Q: The target is human calsequestrin-2.

Target sequence: LNFPTYDGKDRVVSLSEKNFKQVLKKYDLLCLYYHEPVSSDKVTQKQFQLKEIVLELVAQVLEHKAIGFVMVDAKKEAKLAKKLGFDEEGSLYILKGDRTIEFDGEFAADVLVEFLLDLIEDPVEIISSKLEVQAFERIEDYIKLIGFFKSEDSEYYKAFEEAAEHFQPYIKFFATFDKGVAKKLSLKMNEVDFYEPFMDEPIAIPNKPYTEEELVEFVKEHQRPTLRRLRPEEMFETWEDDLNGIHIVAFAEKSDPDGYEFLEILKQVARDNTDNPDLSILWIDPDDFPLLVAYWEKTFKIDLFRPQIGVVNVTDADSVWMEIPDDDDLPTAEELEDWIEDVLSGKIN

Starting nanobody sequence: QVQLQESGGGLVQAGGSLRLSCTTSGFTFSRYAFSWFRQAPGEEREFVGAISWSGGSTDYADSVKGRFTISRDNAKNTFYLQMNSLKTEDTAVYYCAASKEMYFGYTPSEYDYWGQGTQVTVSS

Backbone model:
């Protein structure tokens, strides 16, 4: 997205006891920053001002959309904060209909704009042509689902759409009403296929037709792929989803030839090990996180723009990285598998 | 459609304890704020306490602070009122309530859905 210079117009509303009912009623989609009290400390004031500028820029870019932008001072409006029940100061909440989303992603204008634009879209993308099937098939780095239904009026489509709303915008839901599309994708009426990232074959969700609750439960049970891309819009939630106190982290810059090759090797390792419930590799493309590169390079003491794989302890952020010398070929899939086995067995910590 | 059903009321001696439950149905999300109110004979419904949509914030009437605790179990779609150190003046019909809004309030008019009530009687 092209971001304009902030024009200085105040579009973010400060909520108070006097106005909150009217403001909450006005918008179907509301972006609410529940911020810590602004102290006299210069560092804290600057950090708040930067977040305020991010919100004002997002509001400016999206001013033609029916999206409200608000903030609540946790101390100044303590009574209101208590009534609203937000429990984590410094958090961003998005209210869509009766759904409340705690935003666990990077607080950056481009991330928020894309996240909010995805939320105003329909939760299910309809596929009706060969070109759209090809576009669907090219999506390899998201969890995605696709179902075949009689029409938008089908109770089974409505259950699917309701399930999609639970996961929007993190998981991609697709549907077709076209028999030709269904044949191309080998879908039977009312059948839903679940695609894990980077795998050759989907999983047909068992026991069709489904209720909303059955679909939601299945997706929740399958949210930790063997290889997953860290995304700015959910990065903190993903970091909280560790296995036994660790993350296996791989840096691979997709736009760089060595990073692309390393990612292809990681995909093969994931395909060969998808039956291992103790393995989930977190792929990070440093191009997705320009504001965090310096912090991570300092913390992990590595060059993020080189192929890297390591294990990170979530408690103390200690890390151990596989040695991949600059002048050597990339590790083979077998070498990666051996290193991963050493990590999972506790030989490397 | 939202429905609320209280249970757990009964007779108890002063100083005793009782736990009320409010089982809910018709919620698509566990995002509603909930409250307990009570009504003694000849009196208006009185705020007892409330719990936020997340469970992270509660508030109580002064008369019950330190003795009553509200909690919620989203897996069971149920929220609770634990009443300890009961006094005869706690005798009332107890109602659970939910709002269409995510925020809680302190007056009955702020709540859209009500249970049918459960009697709590505290004997001396």
């Amino acid at each position: 997205l092209n971001f304009p210079t902030y024009d200085g117009k105040d579009r973010v509303v400060s909520l108070s006891e006097k106005n909150f009912k009217q403001v909450l009623k006005k918008y179907d989609l509301l972006c609410l920053y529940y911020h810590e009290p602004v102290s006299s400390d210069k560092v804290t004031q600057k950090q708040f001002q930067l977040k305020e500028i991010v919100l004002e820029l997002v509001a400016q870019v999206l001013e033609h959309k029916a999206i409200g932008f608000v903030m609540v001072d946790a101390k100044k409006e303590a009574k209101l904060a208590k009534k609203l029940g937000f429990d984590e100061e410094g958090s961003l909440y998005i209210l869509k209909g009766d759904r409340t989303i705690e935003f666990d992603g990077e607080f950056a204008a481009d991330v928020l704009v894309e996240f909010l634009l995805d939320l105003i879209e329909d939760p299910v993308e309809i596929i009706s042509s060969k070109l759209e099937v090809q576009a669907f098939e090219r999506i390899e780095d998201y969890i995605k689902l696709i179902g075949f239904f009689k029409s938008e009026d089908s109770e089974y489509y409505k259950a699917f759409e309701e399930a999609a709303e639970h996961f929007q915008p993190y998981i991609k839901f697709f549907a077709t009403f076209d028999k030709g599309v269904a044949k191309k994708l080998s879908l039977k009426m009312n059948e839903v296929d679940f695609y894990e990232p980077f795998m050759d074959e989907p999983i047909a969700i068992p026991n069709k037709p489904y209720t909303e609750e059955e679909l939601v439960e299945f997706v929740k049970e399958h949210q930790r792929p063997t290889l997953r891309r860290l995304r700015p819009e959910e990065m903190f939630e993903t970091w909280e989803d560790d296995l036994n106190g660790i993350h296996i982290v791989a840096f691979a810059e997709k736009s760089d030839p060595d990073g692309y090759e390393f990612l292809e090797i990681l995909k093969q390792v994931a395909r060969d090990n998808t039956d291992n419930p103790d393995l989930s590799i977190l792929w990070i493309d440093p191009d997705d996180f320009p504001l965090l590169v310096a912090y991570w390079e300092k913390t992990f003491k590595i060059d993020l723009f080189r192929p890297q794989i390591g294990v990170v302890n979530v408690t103390d952020a200690d890390s151990v990285w596989m040695e991949i010398p600059d002048d050597d070929d990339l590790p083979t899939a077998e070498e990666l598998e051996d290193w991963i086995e050493d990590v999972l067995s506790g030989k490397i910590n | 459609q939202v429905q609320l059903q209280e249970s757990g009321g009964g007779l108890v001696q002063a100083g005793g304890s009782l736990r009320l439950s409010c089982t809910t149905s018709g919620f698509t999300f566990s995002r509603y704020a909930f409250s307990w109110f009570r009504q003694a004979p000849g009196e208006e419904r009185e705020f007892v306490g409330a719990i936020s949509w997340s469970g992270g914030s509660t508030d109580y009437a002064d008369s019950v602070k330190g003795r009553f605790t509200i909690s919620r179990d989203n897996a069971k779609n149920t929220f609770y009122l634990q009443m300890n150190s009961l006094k005869t003046e706690d005798t009332a019909v107890y109602y659970c309530a939910a709002s269409k809004e995510m925020y809680f309030g302190y007056t009955p008019s702020e709540y859209d859905y009500w249970g049918q009530g459960t009697q709590v009687t505290v004997s001396s």

A: Every structure and change in binding described here is a computed prediction rather than a measurement.

Q: What happens with Thr28 to Lys in the binder's CDR1, plus Glu101 to Leu and Met102 to Arg in CDR3?

A: Predicted binding stays just as poor. Neither this variant nor the starting design can be placed reliably on the target, so there are no contacts to compare. The starting design remains the current lead.

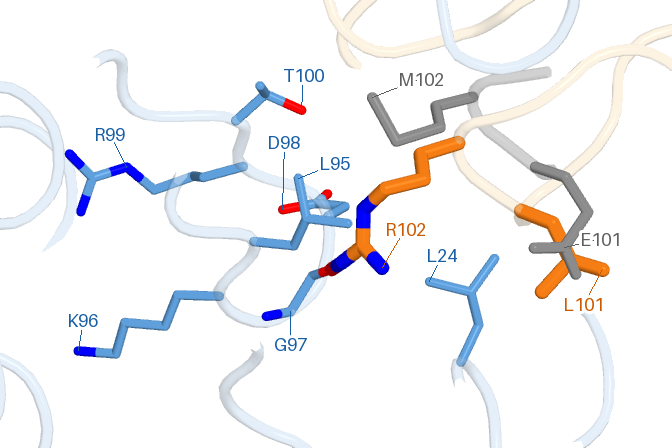
Met102 to Arg and Glu101 to Leu, with old side chains gray, new ones orange, and target residues including Leu95, Gly97 and Thr100 blue. The close-ups each come from a single predicted structure, whose polar contacts are dashed; some don't hold up in repeat predictions, and the text doesn't count them.

Q: What about Trp53 to Leu, Ser57 to Glu and Thr58 to Met in CDR2?

A: This variant scores level with the start. A smaller hydrophobe, an added acid and a longer nonpolar side chain still yield no convincing binding arrangement, and none is kept.

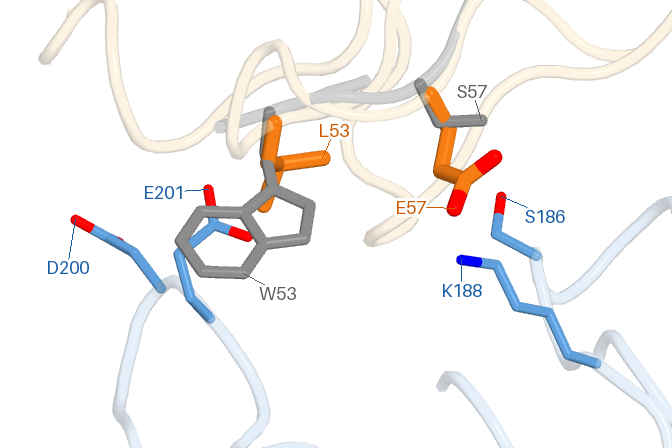
Trp53 to Leu and Ser57 to Glu, with the old binder overlaid on the new pose near target Ser186, Lys188, Asp200 and Glu201.

Q: And Glu101 to Leu, Met102 to Arg and Gly105 to Asp, all in CDR3?

A: Predicted binding is stronger, making this the current lead. The binder now settles on a defined site. Its Arg102 rests against target Leu95, in a strand, and hydrogen-bonds to the backbone of target Gly97. Its Asp105 forms salt bridges with the target's helical Lys21 and Lys83, while its Leu101 makes no lasting contact. Leu101 and Arg102 were not enough in the first variant, which suggests that an acid reaching those lysines helps anchor the loop.

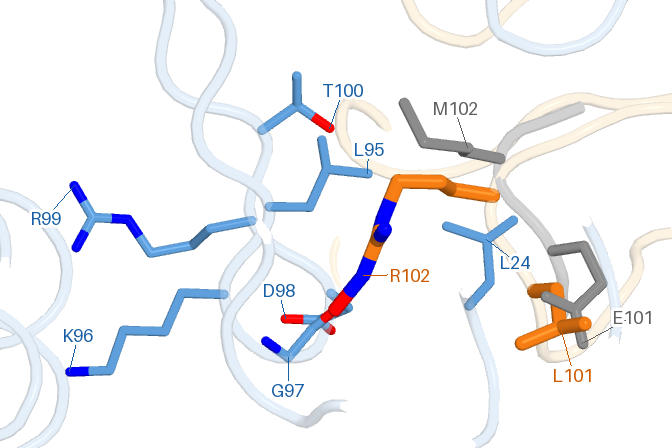
Met102 to Arg and Glu101 to Leu, shown with target Leu24 and the stretch from Leu95 through Thr100.

Q: From there, what do Leu101 to Tyr and Asp105 to Gly do?

A: They are predicted to diminish binding, so both are dropped. The binder no longer has a reliable placement. Glycine cannot form salt bridges with target Lys21 and Lys83, a likely cause, although this variant alone cannot rule out the tyrosine.

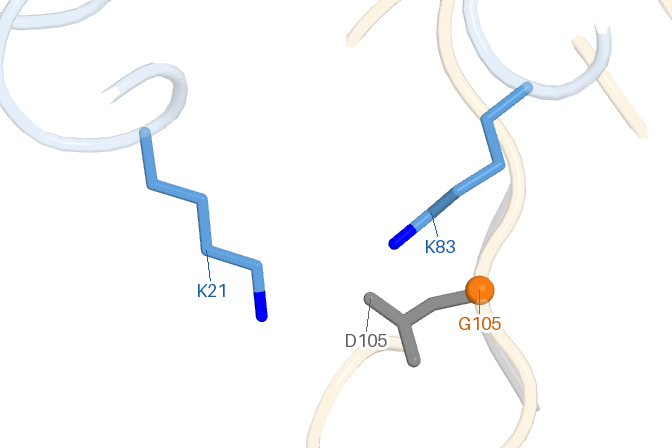
Asp105 to Gly, shown with target Lys21 and Lys83.

Q: How does Thr28 to Lys fare alongside Ser99 to Thr in CDR3?

A: It probably scores below the current lead, which stays. Neither original residue touches the target consistently, yet the binder's placement becomes uncertain. Lost direct contacts at these positions therefore cannot explain the result.

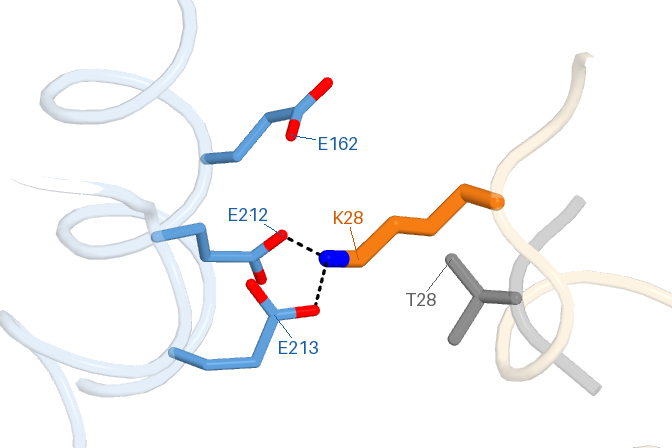
Thr28 to Lys, shown with target Glu162, Glu212 and Glu213.

Q: What if Thr28 to Lys is paired with Leu101 to Tyr?

A: That pair is predicted to be advantageous, and both mutations carry forward. Where threonine had no steady partner, binder Lys28 forms a salt bridge with Glu212 on a target helix. Binder Tyr101, like the leucine, makes no persistent contact, but its neighbour Arg102 gains a hydrogen bond to target Thr100.

Charge pairing plausibly helps, though the credit cannot be divided. In hindsight, Asp105 to Gly and Ser99 to Thr look like the likelier liabilities in the previous two variants.

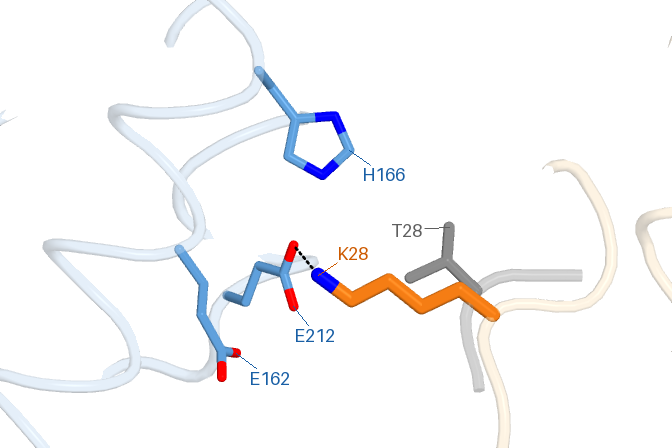
Thr28 to Lys, shown with target Glu162, His166 and Glu212.

Q: What follows from Phe29 to Leu in CDR1 and Gly55 to Lys in CDR2?

A: The modelled interaction gets much weaker, and the current lead stands. Neither original residue has a steady target partner, but the binder loses its defined position. The effect may be indirect, since phenylalanine can support a loop from within and glycine permits turns that other residues resist.

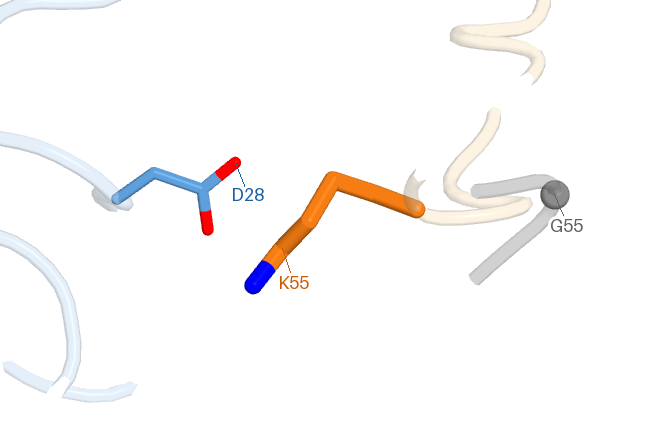
Gly55 to Lys, with the old binder overlaid on the new pose near target Asp28.

Q: And Lys100 to Pro alone, in CDR3?

A: It is predicted to be damaging and is not kept. Neither residue engages the target steadily, and a new contact between binder Asp59 and target Lys82 does not make up the difference. Proline restricts the backbone and removes an amide hydrogen, so it may distort the loop that presents binder Arg102 and Asp105.

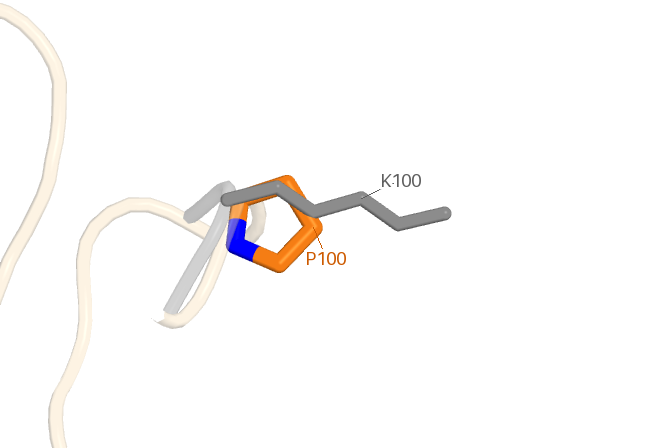
Lys100 to Pro, with no target residue close enough to be drawn.

Q: What does Lys28 to Arg do?

A: Predicted binding is weaker, so lysine stays. Arginine trades the salt bridge with target Glu212 for bridges with target Asp98 and Glu165. The charge is the same, but its longer reach and broad, flat tip may favor partners that suit the overall fit less well. Additional salt bridges do not guarantee a better design.

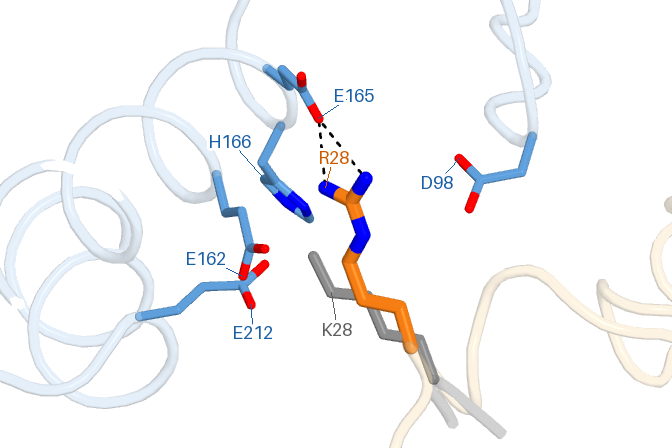
Lys28 to Arg, shown with target Asp98, Glu162, Glu165, His166 and Glu212.

Q: How about Phe34 to Met in CDR1 with Tyr101 to Leu?

A: The variant scores below the current lead and is set aside. Neither position holds a target contact before or after. Elsewhere, binder Lys28 gains a salt bridge with target Glu162, while binder Asp105 loses its bridge with target Lys83. One or both aromatic rings may help position the loops from behind the interface.

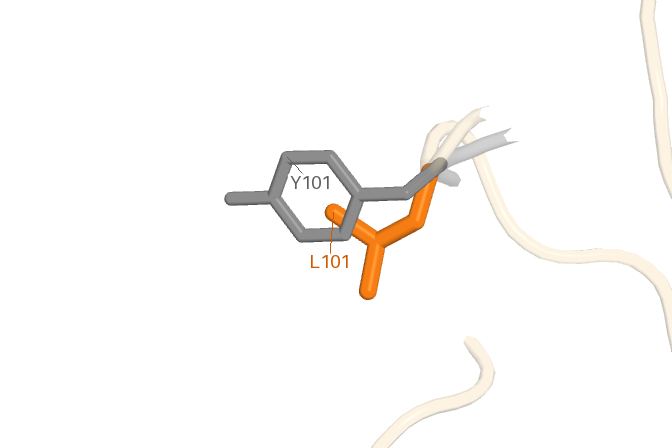
Tyr101 to Leu, with no target residue near enough to show.

Q: What comes of Phe27 to Tyr, Phe29 to Leu and Ser30 to Asp in CDR1, together with Ala98 to Lys and Lys100 to Arg in CDR3?

A: The combination is predicted to boost binding, and all five enter the current lead. None of these positions contacts the target steadily in either design, but other residues gain partners. Binder Lys28 forms a salt bridge with target Glu213, binder Arg31 forms one with target Glu212, and binder Trp53 settles against target Gly85.

This suggests an adjustment of the loops, with no single mutation identifiable as the cause. Because Leu29 is acceptable here, Gly55 to Lys becomes the stronger suspect in their earlier pairing.

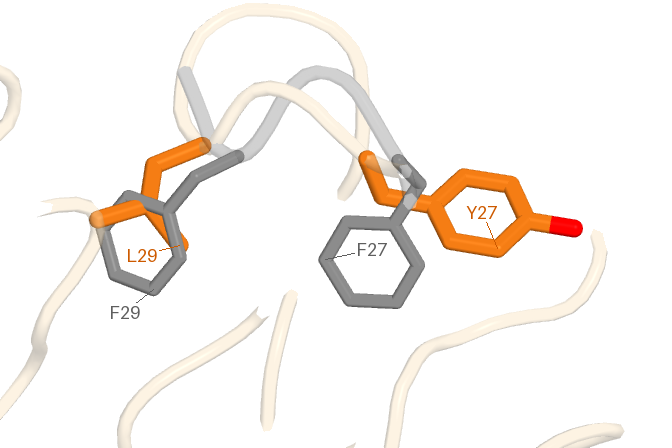
Phe27 to Tyr and Phe29 to Leu, with no target residue within drawing range.

Q: What about Thr58 to Asp in CDR2 and Glu110 to Gln in CDR3?

A: The modelled interaction gets weaker, so neither is retained. Binder position 58 only grazes target Lys82 either way. Binder Glu110, however, has a salt bridge with target Lys21, which neutral glutamine reduces to a glancing contact.

The binder's Lys28 and Arg31 also lose their bridges to target Glu213 and Glu212, and its Tyr32 loses a hydrogen bond to target Asp98. Removing the charge at 110 is the most direct explanation, though it is not tested alone.

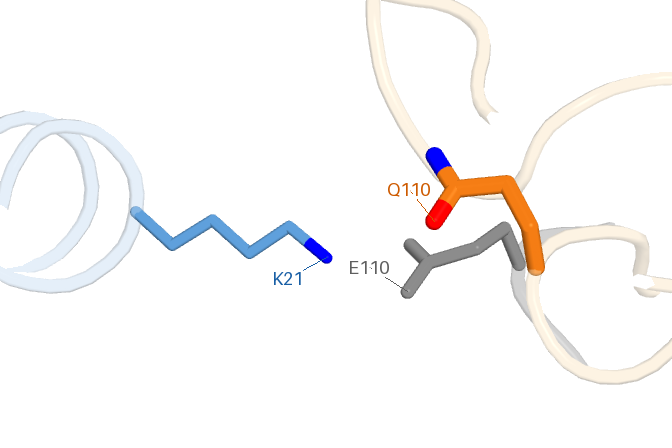
Glu110 to Gln, shown with target Lys21.

Q: How do Trp53 to Leu, Ser57 to Trp and Asp59 to Gln fare in CDR2?

A: They are predicted to be severely damaging, and the current lead is unchanged. In that lead, binder Trp53 lies against target Gly85, Phe86, Tyr93 and Thr100 and hydrogen-bonds to the backbone of target Leu84. Binder Ser57 and Asp59 both touch target Lys82, the serine bonding to its backbone and the aspartate pairing with its charge.

The variant has no dependable placement. Leucine covers less surface, tryptophan may crowd position 57, and glutamine lacks the charge, so any of them could contribute.

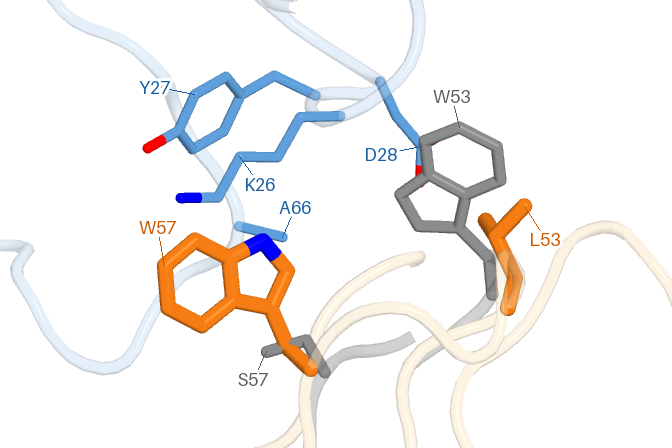
Trp53 to Leu and Ser57 to Trp, with the old binder overlaid on the new pose near target Lys26, Tyr27, Asp28 and Ala66.

Q: And Tyr27 to Phe in CDR1, with Gly56 to Asp and Ser57 to Thr in CDR2?

A: This variant scores above the current lead and replaces it. Binder Thr57 keeps serine's contact and backbone hydrogen bond with target Lys82 and also touches target Gly85, perhaps helped by its extra methyl group. Binder Asp56 sits against the target's loop residue Asp87, which glycine only brushed, although this brings like charges together. Binder position 27 still has no steady partner.

Meanwhile, binder Lys28, Arg31 and Trp53 lose their respective contacts with target Glu213, Glu212 and Gly85. These mixed changes explain the gain only in part.

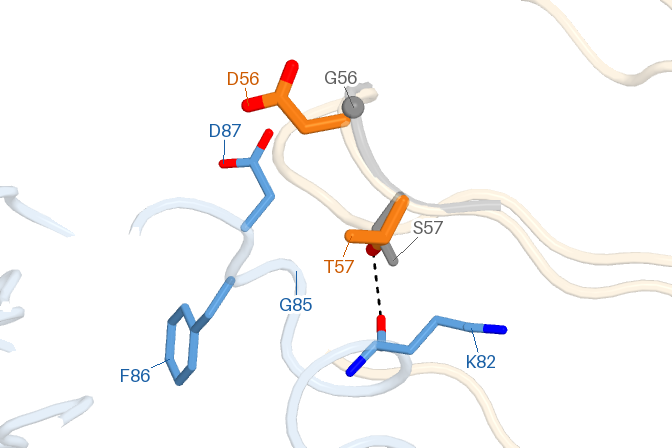
Ser57 to Thr and Gly56 to Asp, shown with target Lys82, Gly85, Phe86 and Asp87.

Q: Which design is best overall?

A: That last variant. Its predicted binding is far stronger than the starting design's, and its interface is modelled with moderate confidence.

Its sequence: QVQLQESGGGLVQAGGSLRLSCTTSGFKLDRYAFSWFRQAPGEEREFVGAISWSGDTTDYADSVKGRFTISRDNAKNTFYLQMNSLKTEDTAVYYCAKSRYRYFDYTPSEYDYWGQGTQVTVSS

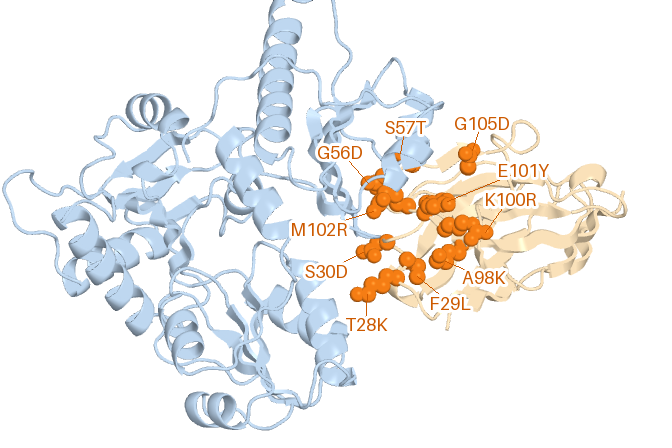
The whole complex, with the target pale blue, the binder pale orange, and side chains that differ from the start as orange spheres.

Q: What does this target want from a binder?

A: The predictions favor acids and aromatic rings facing the target's lysine-rich helices. Binder Asp105 pairs with target Lys21 and Lys83, and binder Glu110 with that same Lys21. Binder Tyr103, Phe104 and Tyr106, which were never varied, together cover target Phe20, Leu24, Leu84 and the nearby lysines.

Around the target's Leu95 through Thr100, they favor binder Arg102, whose long side chain can both lie against a surface and donate hydrogen bonds, with binder Arg31 and Tyr32 engaging target Asp98. At binder position 28, lysine reaching target Glu212 is preferred over arginine. Along the target's Lys82 through Gly85, the favored CDR2 combines a large aromatic at 53, a small hydroxyl-bearing residue at 57 and aspartate at 59.

The predictions argue against proline at binder position 100. Less certainly, because the mutations came in groups, they also discourage removing the acids at 105 and 110, placing lysine at 55, replacing the aromatics at 34 and 101 together, or shrinking 53 while enlarging 57 and neutralizing 59.